Side-chain swaps in a minibinder against a Rhodobacterales methyltransferase

The target was a methyltransferase family protein from Rhodobacterales, possibly a single domain of it.

Target sequence: MARVDLVNAYLKEGILEVGGWCVPQLWQTLWPLYQEVGDGPVAEIGVFEGKFLIGLCKTFGTSKKNMATAIDVFDMQQFNLDGAGVGNLEKLQHNLRRQGIQKNHVHYVTADSLALRAPDLAEFLGRTGPAHFFSVDGCHEVVHTVNDIEFAMYVTAPNGIIAVDDYTNANWPGVQEAVARMYLMGNYSFVPLVVTANKLLLCSYSFHDRYLKAVHSYIKTNHPKTQMKKVKRFGFDTLTVMPNHAVWEDLV

Starting binder sequence: GLNELMDETLEAMEEIAELFRALIKEMREEGVDKKLVYAVIDALFEHEFIMKNVRKLFRRIRRQ

Computed backbone of the complex, before any changes:
Amino acid sequence: MARVDLVNAYLKEGILEVGGWCVPQLWQTLWPLYQEVGDGPVAEIGVFEGKFLIGLCKTFGTSKKNMATAIDVFDMQQFNLDGAGVGNLEKLQHNLRRQGIQKNHVHYVTADSLALRAPDLAEFLGRTGPAHFFSVDGCHEVVHTVNDIEFAMYVTAPNGIIAVDDYTNANWPGVQEAVARMYLMGNYSFVPLVVTANKLLLCSYSFHDRYLKAVHSYIKTNHPKTQMKKVKRFGFDTLTVMPNHAVWEDLV
Amino acid sequence: GLNELMDETLEAMEEIAELFRALIKEMREEGVDKKLVYAVIDALFEHEFIMKNVRKLFRRIRRQ
């Protein structure tokens, strides 16, 4: 089965079986970026039940060679269930298995991401190699978000993508503050590329022009009803991609 | 107490999400118009977005 068919099957049906929030229209952006970046390791801080991570796994070809890393506190049992046994990590593993992602193709890191240090960076790189896609969706306090983005910037491949969730969410202004602080501190390792689906996507400066053109061209050709607006963010051309709510057509 | 009420709130929201999923499955099996199925899927996604925000808020409250 071709990669595109596996991804479309998840986006049309499988995604509905997994708890959490992720809209399939995000793949109008992720698919052309995957075509530029290629198969490789993926990671997420703030995995919950795996809705986004599973989509990343199917898109970037998660396997023994290109493993996924799930970083979370995995303590949501305190919020959801009174010791019922179905919760954080067990629910994630159930969803992965149900969606055809082998348990031994995913590395689980149970941690408050603020406690991750230089040895943890080296362990990540030694275990999986640099990530082709890294999703930051953890605690949205400014300090946590800065730390998570810094971790992501260190372990993401030069051609890779970092996603910062809730960037446009008015309830969590600390996310935009964290991104702004990174650039005020002079860290331009990764720069703004796309804003879409509640996320800011970042890429390395040297790939920025190439990836911007790839996303724009793909959407213009394959999703002509999706509106795009180019806006400078922190000095870099950034596409705001505004898909409709529709999920019933092939998105890749 | 407060923690128990927060847990009960999240559990209730998850039950609603499960009902949405069951409803969507039944609508598809009954051949309900795709535009109507699509509207219910959108409602589920909006509910899940709210749940995501509530979960993060409750974690912040517990850390205080």

The structures here were modelled rather than measured, so every effect on binding is a prediction.

The first variant combined E11Y and L57K, and the modelled interaction got stronger. On the binder's second helix, Leu57 had only grazed the target's Trp172, whereas Lys57 lay against Trp172 and Asn171 and hydrogen-bonded to the latter. Lysine's long stem and polar tip plausibly suited this mixed surface. Position 11, on the first helix, made no lasting contact with either side chain. The swaps' separate contributions were unknown, and both entered the running best.

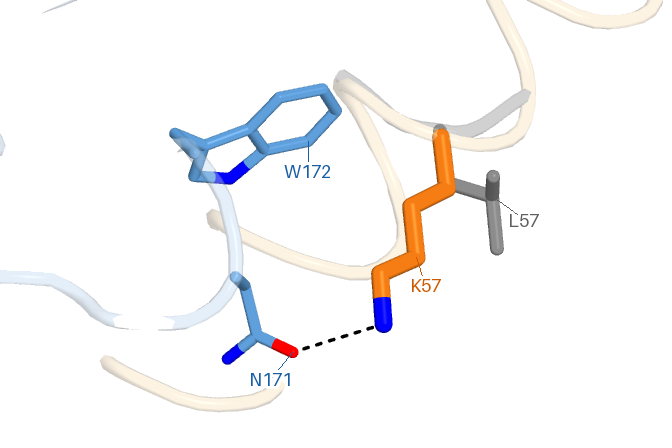
L57K beside the target's Asn171 and Trp172, with the old side chain gray, the new one orange and target residues blue, as in all the close-ups. These views use one predicted model apiece and draw its polar contacts as dashes; the text counts only contacts that most of the models share.

Pairing R21K with I41V was expected to reduce affinity. The binder's Arg21 had hydrogen-bonded to the backbone of the target's Leu16, while the shorter lysine merely rested against that residue. Val41, like the isoleucine it replaced, met the target's Leu16 and Trp248, but with one carbon less. Either the lost bond or thinner packing could have been responsible, and neither swap was kept.

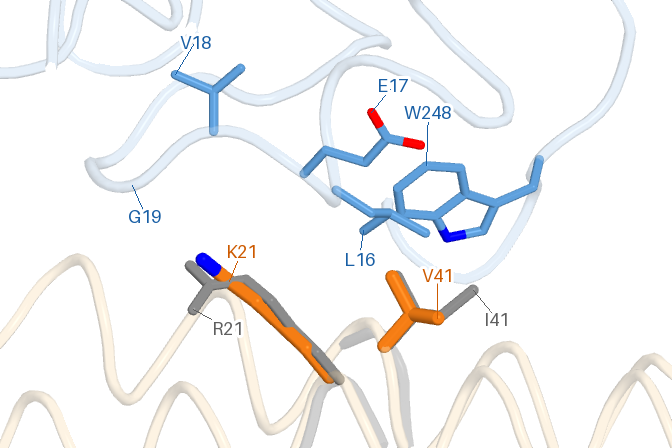
R21K and I41V with the target's Leu16, Glu17, Val18, Gly19 and Trp248.

With K25R and H47F, the modelled interaction strengthened. Lys25, on the binder's first helix, had found no regular partner, but arginine formed a salt bridge with the target's Glu17, perhaps helped by its broader charged head. Neither His47 nor Phe47 engaged the target. The bridge was the visible gain, though its effect was not isolated, and both swaps were carried forward.

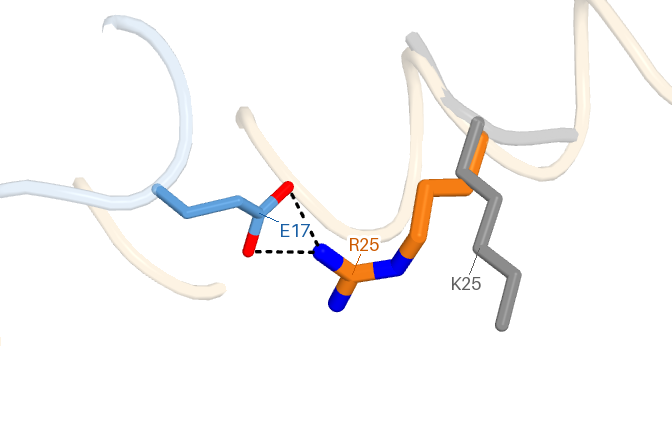
K25R with the target's Glu17.

F45N alone was expected to reduce affinity sharply. In the middle of the binder's second helix, Phe45 had covered a hydrophobic patch formed by the target's Leu16, Val23, Pro24 and Trp248. With asparagine, the binder could not be placed reliably. A small amide was probably a poor cover for so much nonpolar surface, and the swap was rejected.

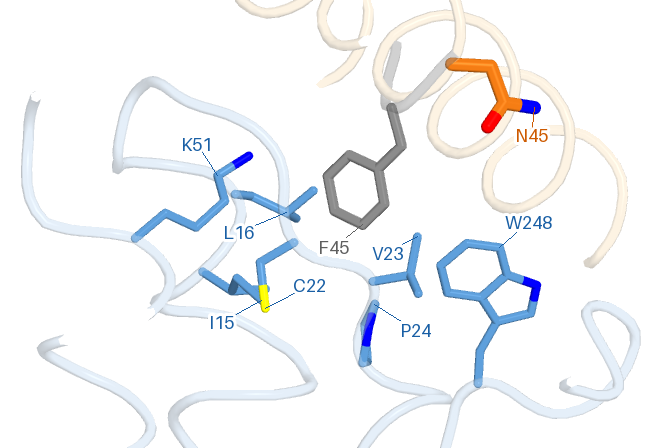
F45N laid onto the earlier design's pose, near target residues including Leu16, Val23, Pro24 and Trp248.

When L36D accompanied F45N, the modelled interaction again became much weaker. The binder's Leu36 had not engaged the target, and the variant had no dependable placement. Since F45N had done as much alone, this showed only that Asp36 did not rescue it. Both were discarded.

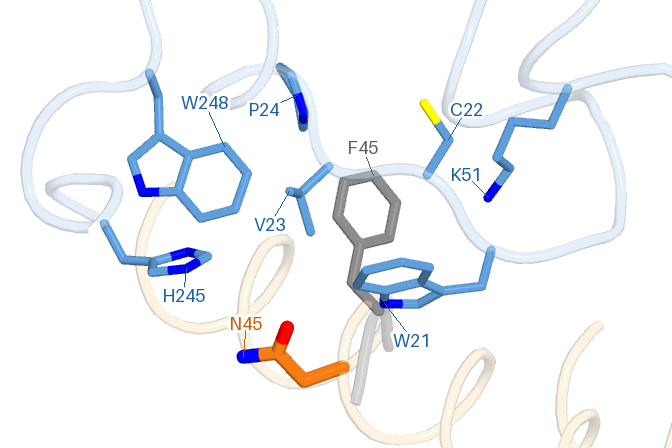
F45N laid onto the earlier design's pose, near target residues including Trp21, Val23, Pro24 and Trp248.

I41R with L44F left predicted affinity about the same. The binder's Arg41 kept isoleucine's contacts with the target's Leu16 and Trp248 and added hydrogen bonds to the target backbone at Leu11 and Lys12. Phe44 reached the target's Leu16, which Leu44 had not steadily done. Meanwhile, the binder's Phe45 traded the target's Leu16 and Pro24 for Trp21 and His245, so gains and losses may have cancelled. The running best stood.

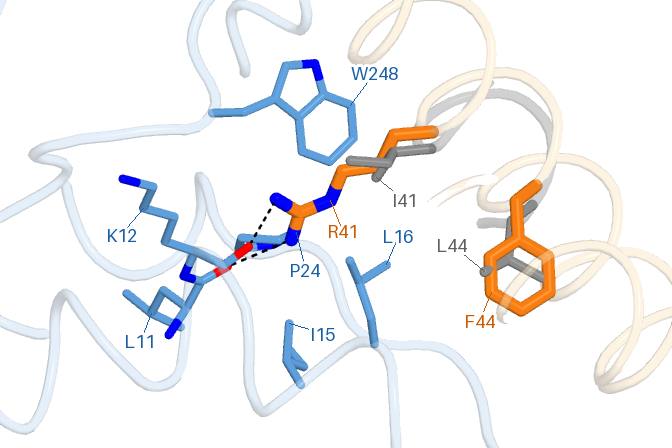
I41R and L44F with the target's Leu11, Lys12, Ile15, Leu16, Pro24 and Trp248.

The single swap R55I made the modelled interaction far weaker. Arg55, toward the end of the binder's second helix, had lain against the target's Phe48, and the isoleucine variant lacked a trustworthy binding position. Arginine's reach and flat charged group suit an aromatic ring, which a short, branched side chain may have been unable to match. Arg55 stayed.

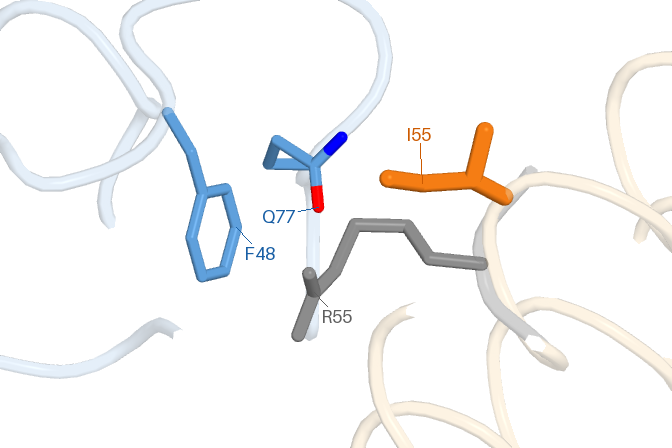
R55I laid onto the earlier design's pose, with the target's Phe48 and Gln77.

F45L was expected to enhance affinity. Where the binder's phenylalanine had spread over the target's Leu16, Val23, Pro24 and Trp248, leucine settled against Trp21 and Val23. Elsewhere, the binder's Asp42 gained packing with the target's His245, and its Lys52 with the target's Trp21. Unlike asparagine, leucine kept the site hydrophobic, and its smaller size may have let the helix seat better. It joined the running best.

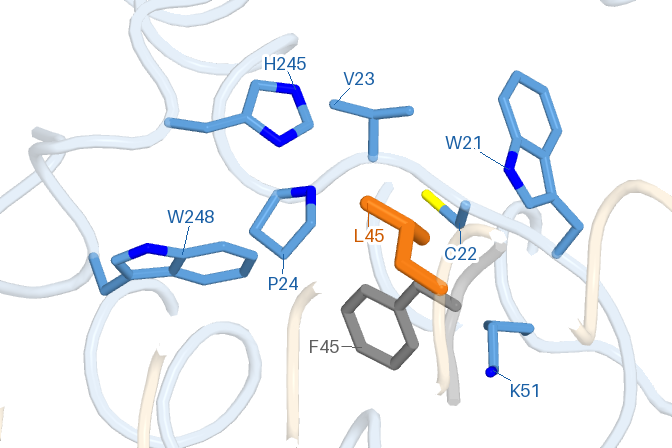
F45L among target residues including Trp21, Val23, Pro24 and Trp248.

A variant carrying K34H and E48S had a much weaker modelled interaction. The binder's Lys34 had formed a salt bridge with the target's Glu249, despite lying near the target's positive Lys12, and histidine made no stable contact. The binder's Glu48 had bridged to the target's Lys51 and touched Gly20 and Trp21, whereas serine retained only Trp21. Losing charge pairing at both sites was a likely cause, and the variant was dropped.

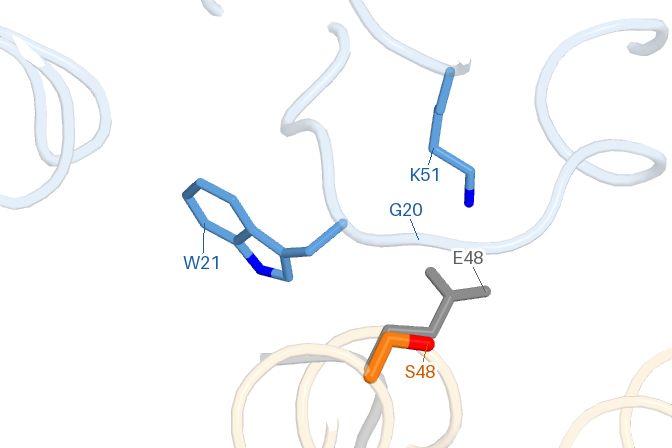
E48S with the target's Gly20, Trp21 and Lys51.

R28Y together with R55Y was expected to reduce affinity. Tyr28 lost the hydrogen bond that the binder's Arg28 had made to the backbone of the target's Lys12. Tyr55 still met the target's Phe48, and also touched Met76 and hydrogen-bonded to Asn88. However, the binder's Leu45 shifted from the target's Trp21 and Val23 to Trp248. The added contacts apparently did not offset these changes, and both arginines remained.

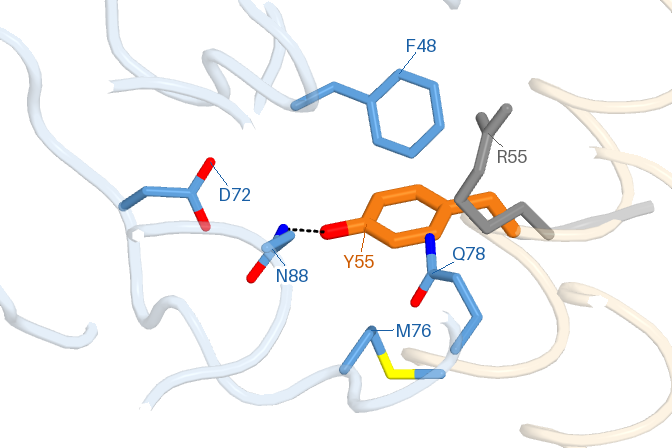
R55Y with the target's Phe48, Asp72, Met76, Gln78 and Asn88.

The modelled interaction also got weaker with T9I and Y38D. Binder position 9 stayed out of the interface. The binder's Tyr38 had rested against the target's Trp248 and Glu249 and hydrogen-bonded to the glutamate, while aspartate kept only Trp248. Replacing a hydrogen-bond donor with an acid near Glu249 was plausibly unfavorable, though it was not tested alone. Neither swap was adopted.

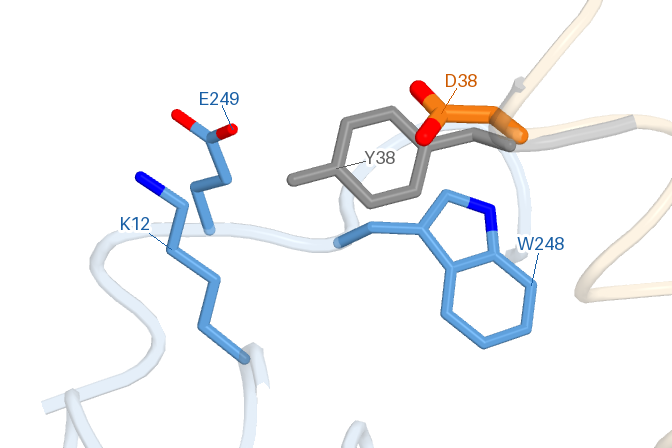
Y38D with the target's Lys12, Trp248 and Glu249.

Y11V and K56W together made little difference to predicted affinity. By now the binder's Tyr11 lay against the target's Phe79, Asn80 and Leu81, contacts that valine lost. The binder's Lys56 had a salt bridge to the target's Asp137 and hydrogen bonds to the Asp137 and Gly138 backbone. Tryptophan gave these up but covered the target's Gly138, Cys139, His140 and Trp172, so packing may have compensated. The running best was unchanged.

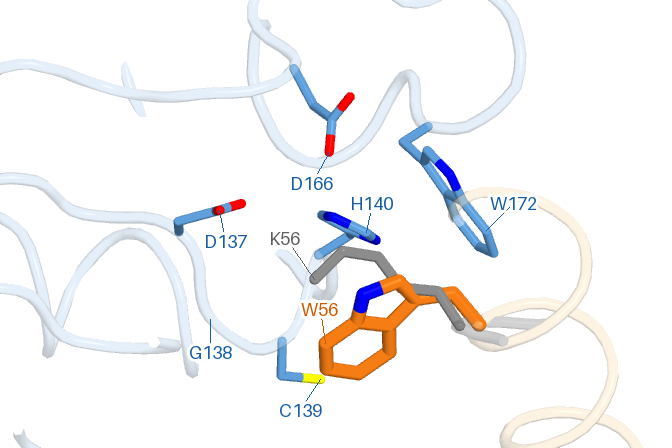
K56W with target residues including Asp137, Gly138, Cys139, His140 and Trp172.

After D7N and E8Q, the modelled interaction held roughly steady. Early in the binder's first helix, Asp7 had touched the target's Phe79, and asparagine just brushed Gln78 and Phe79. Binder position 8 had no regular partner either way. These peripheral charges seemed to matter little, and the swaps were not retained.

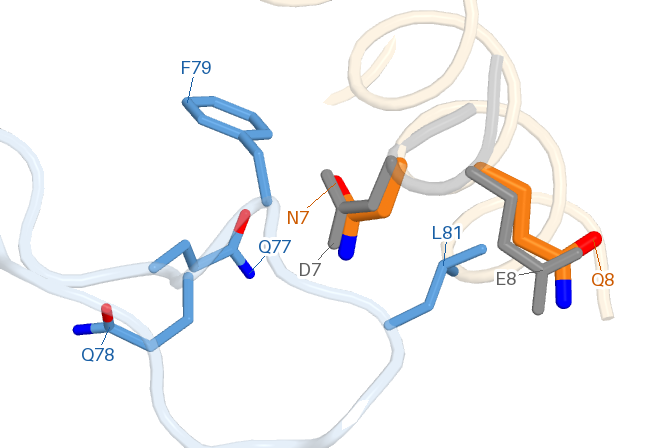
D7N and E8Q with the target's Gln77, Gln78, Phe79 and Leu81.

I50V had no clear effect on expected affinity. Neither side chain at this position on the binder's second helix engaged the target, consistent with a small trim being tolerated. Ile50 was kept.

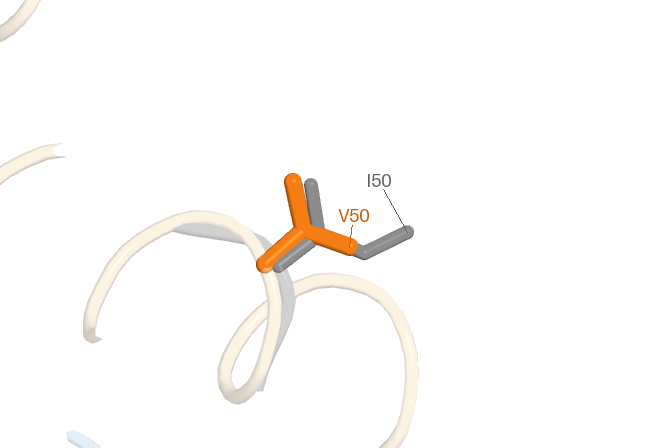
I50V, with no target residue close enough to be drawn.

Combining E15Q with L44I was expected to reduce affinity greatly. Binder position 15 had no lasting contact before or after, and Ile44 lost only leucine's faint touch on the target's Leu16. The packing of the binder's Asp42 and Lys52 against the target's His245 and Trp21 also disappeared. The direct contacts did not explain so large a drop, and both swaps were set aside.

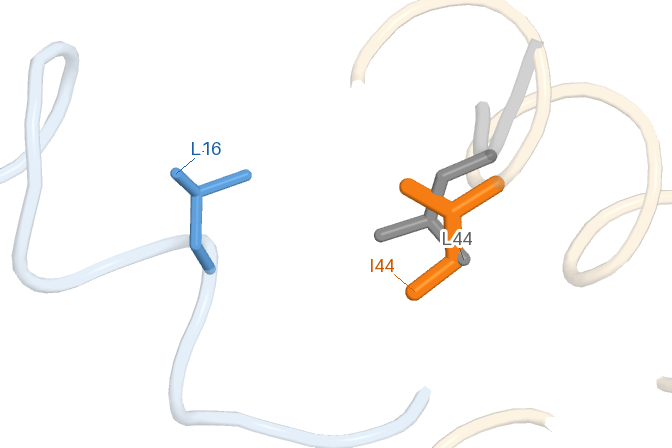
L44I with the target's Leu16.

For E8A, the modelled interaction was essentially unchanged. The binder's Glu8 had no consistent partner, and alanine only skimmed the target's Leu81. As with glutamine earlier, the charge appeared dispensable, but the swap was not carried forward.

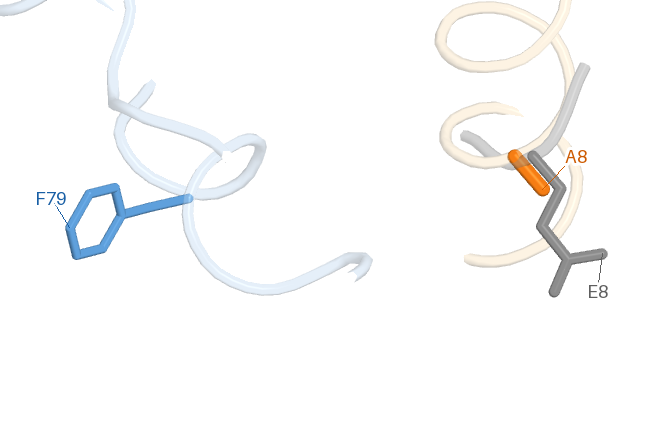
E8A with the target's Phe79.

Y11H with K57E weakened the modelled interaction severely. The binder's Tyr11 had lain along the target's Phe79, Asn80 and Leu81, and its Lys57 had engaged the target's Asn171 and Trp172. The variant yielded no reliable complex. Because valine had been tolerated at position 11, suspicion fell more on the charge reversal at 57, although neither swap was isolated. Both were rejected.

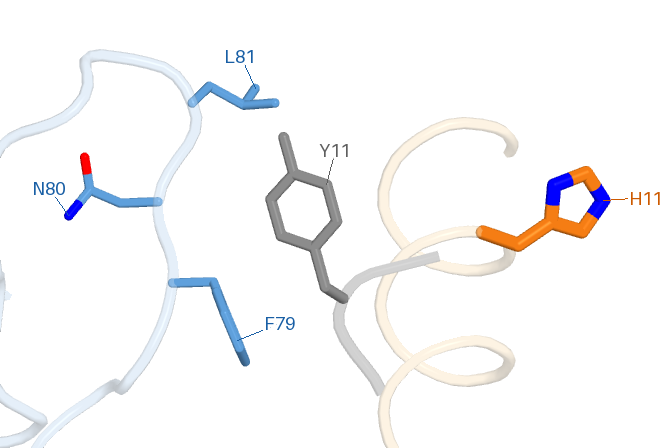
Y11H laid onto the earlier design's pose, with the target's Phe79, Asn80 and Leu81.

The best design overall was the F45L variant, which also carried E11Y, K25R, H47F and L57K. Its interface was confidently modelled, and its expected affinity was far above that of the starting binder.

Final binder sequence: GLNELMDETLYAMEEIAELFRALIREMREEGVDKKLVYAVIDALLEFEFIMKNVRKKFRRIRRQ

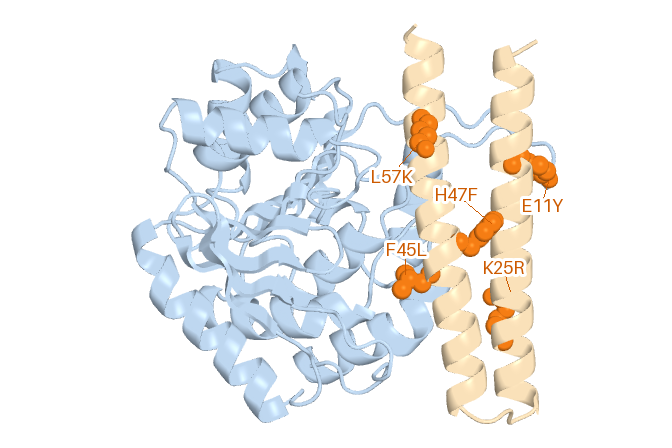
The whole final complex, with the target pale blue, the binder pale orange and side chains that differ from the start as orange spheres.

The predictions favored an interface carried mainly by the binder's second helix. Single swaps gave the clearest guidance: binder position 45 wanted a hydrophobic side chain, with leucine ahead of phenylalanine and asparagine to be avoided, and position 55 preferred arginine to isoleucine beside the target's Phe48. The binder's Phe49, Lys52, Asn53 and Arg60 contacted the target in both the starting and final designs but were never varied.

Paired swaps, less decisively, favored long basic side chains around this core: Arg21 and Arg28 for the target's backbone, Arg25 for its Glu17, Lys34 for its Glu249, and Lys57 for its Asn171 and Trp172. They also supported an acid at binder position 48 facing the target's Lys51, and tyrosine at 38 against its Trp248 and Glu249. Binder positions 7, 8 and 50 tolerated the swaps tried, and 41 and 56 accepted larger residues in combination. The models argued against acids at 38 or 57, against stripping away salt bridges, and against assuming that residues with little target contact, such as 15 and 44, were free to change.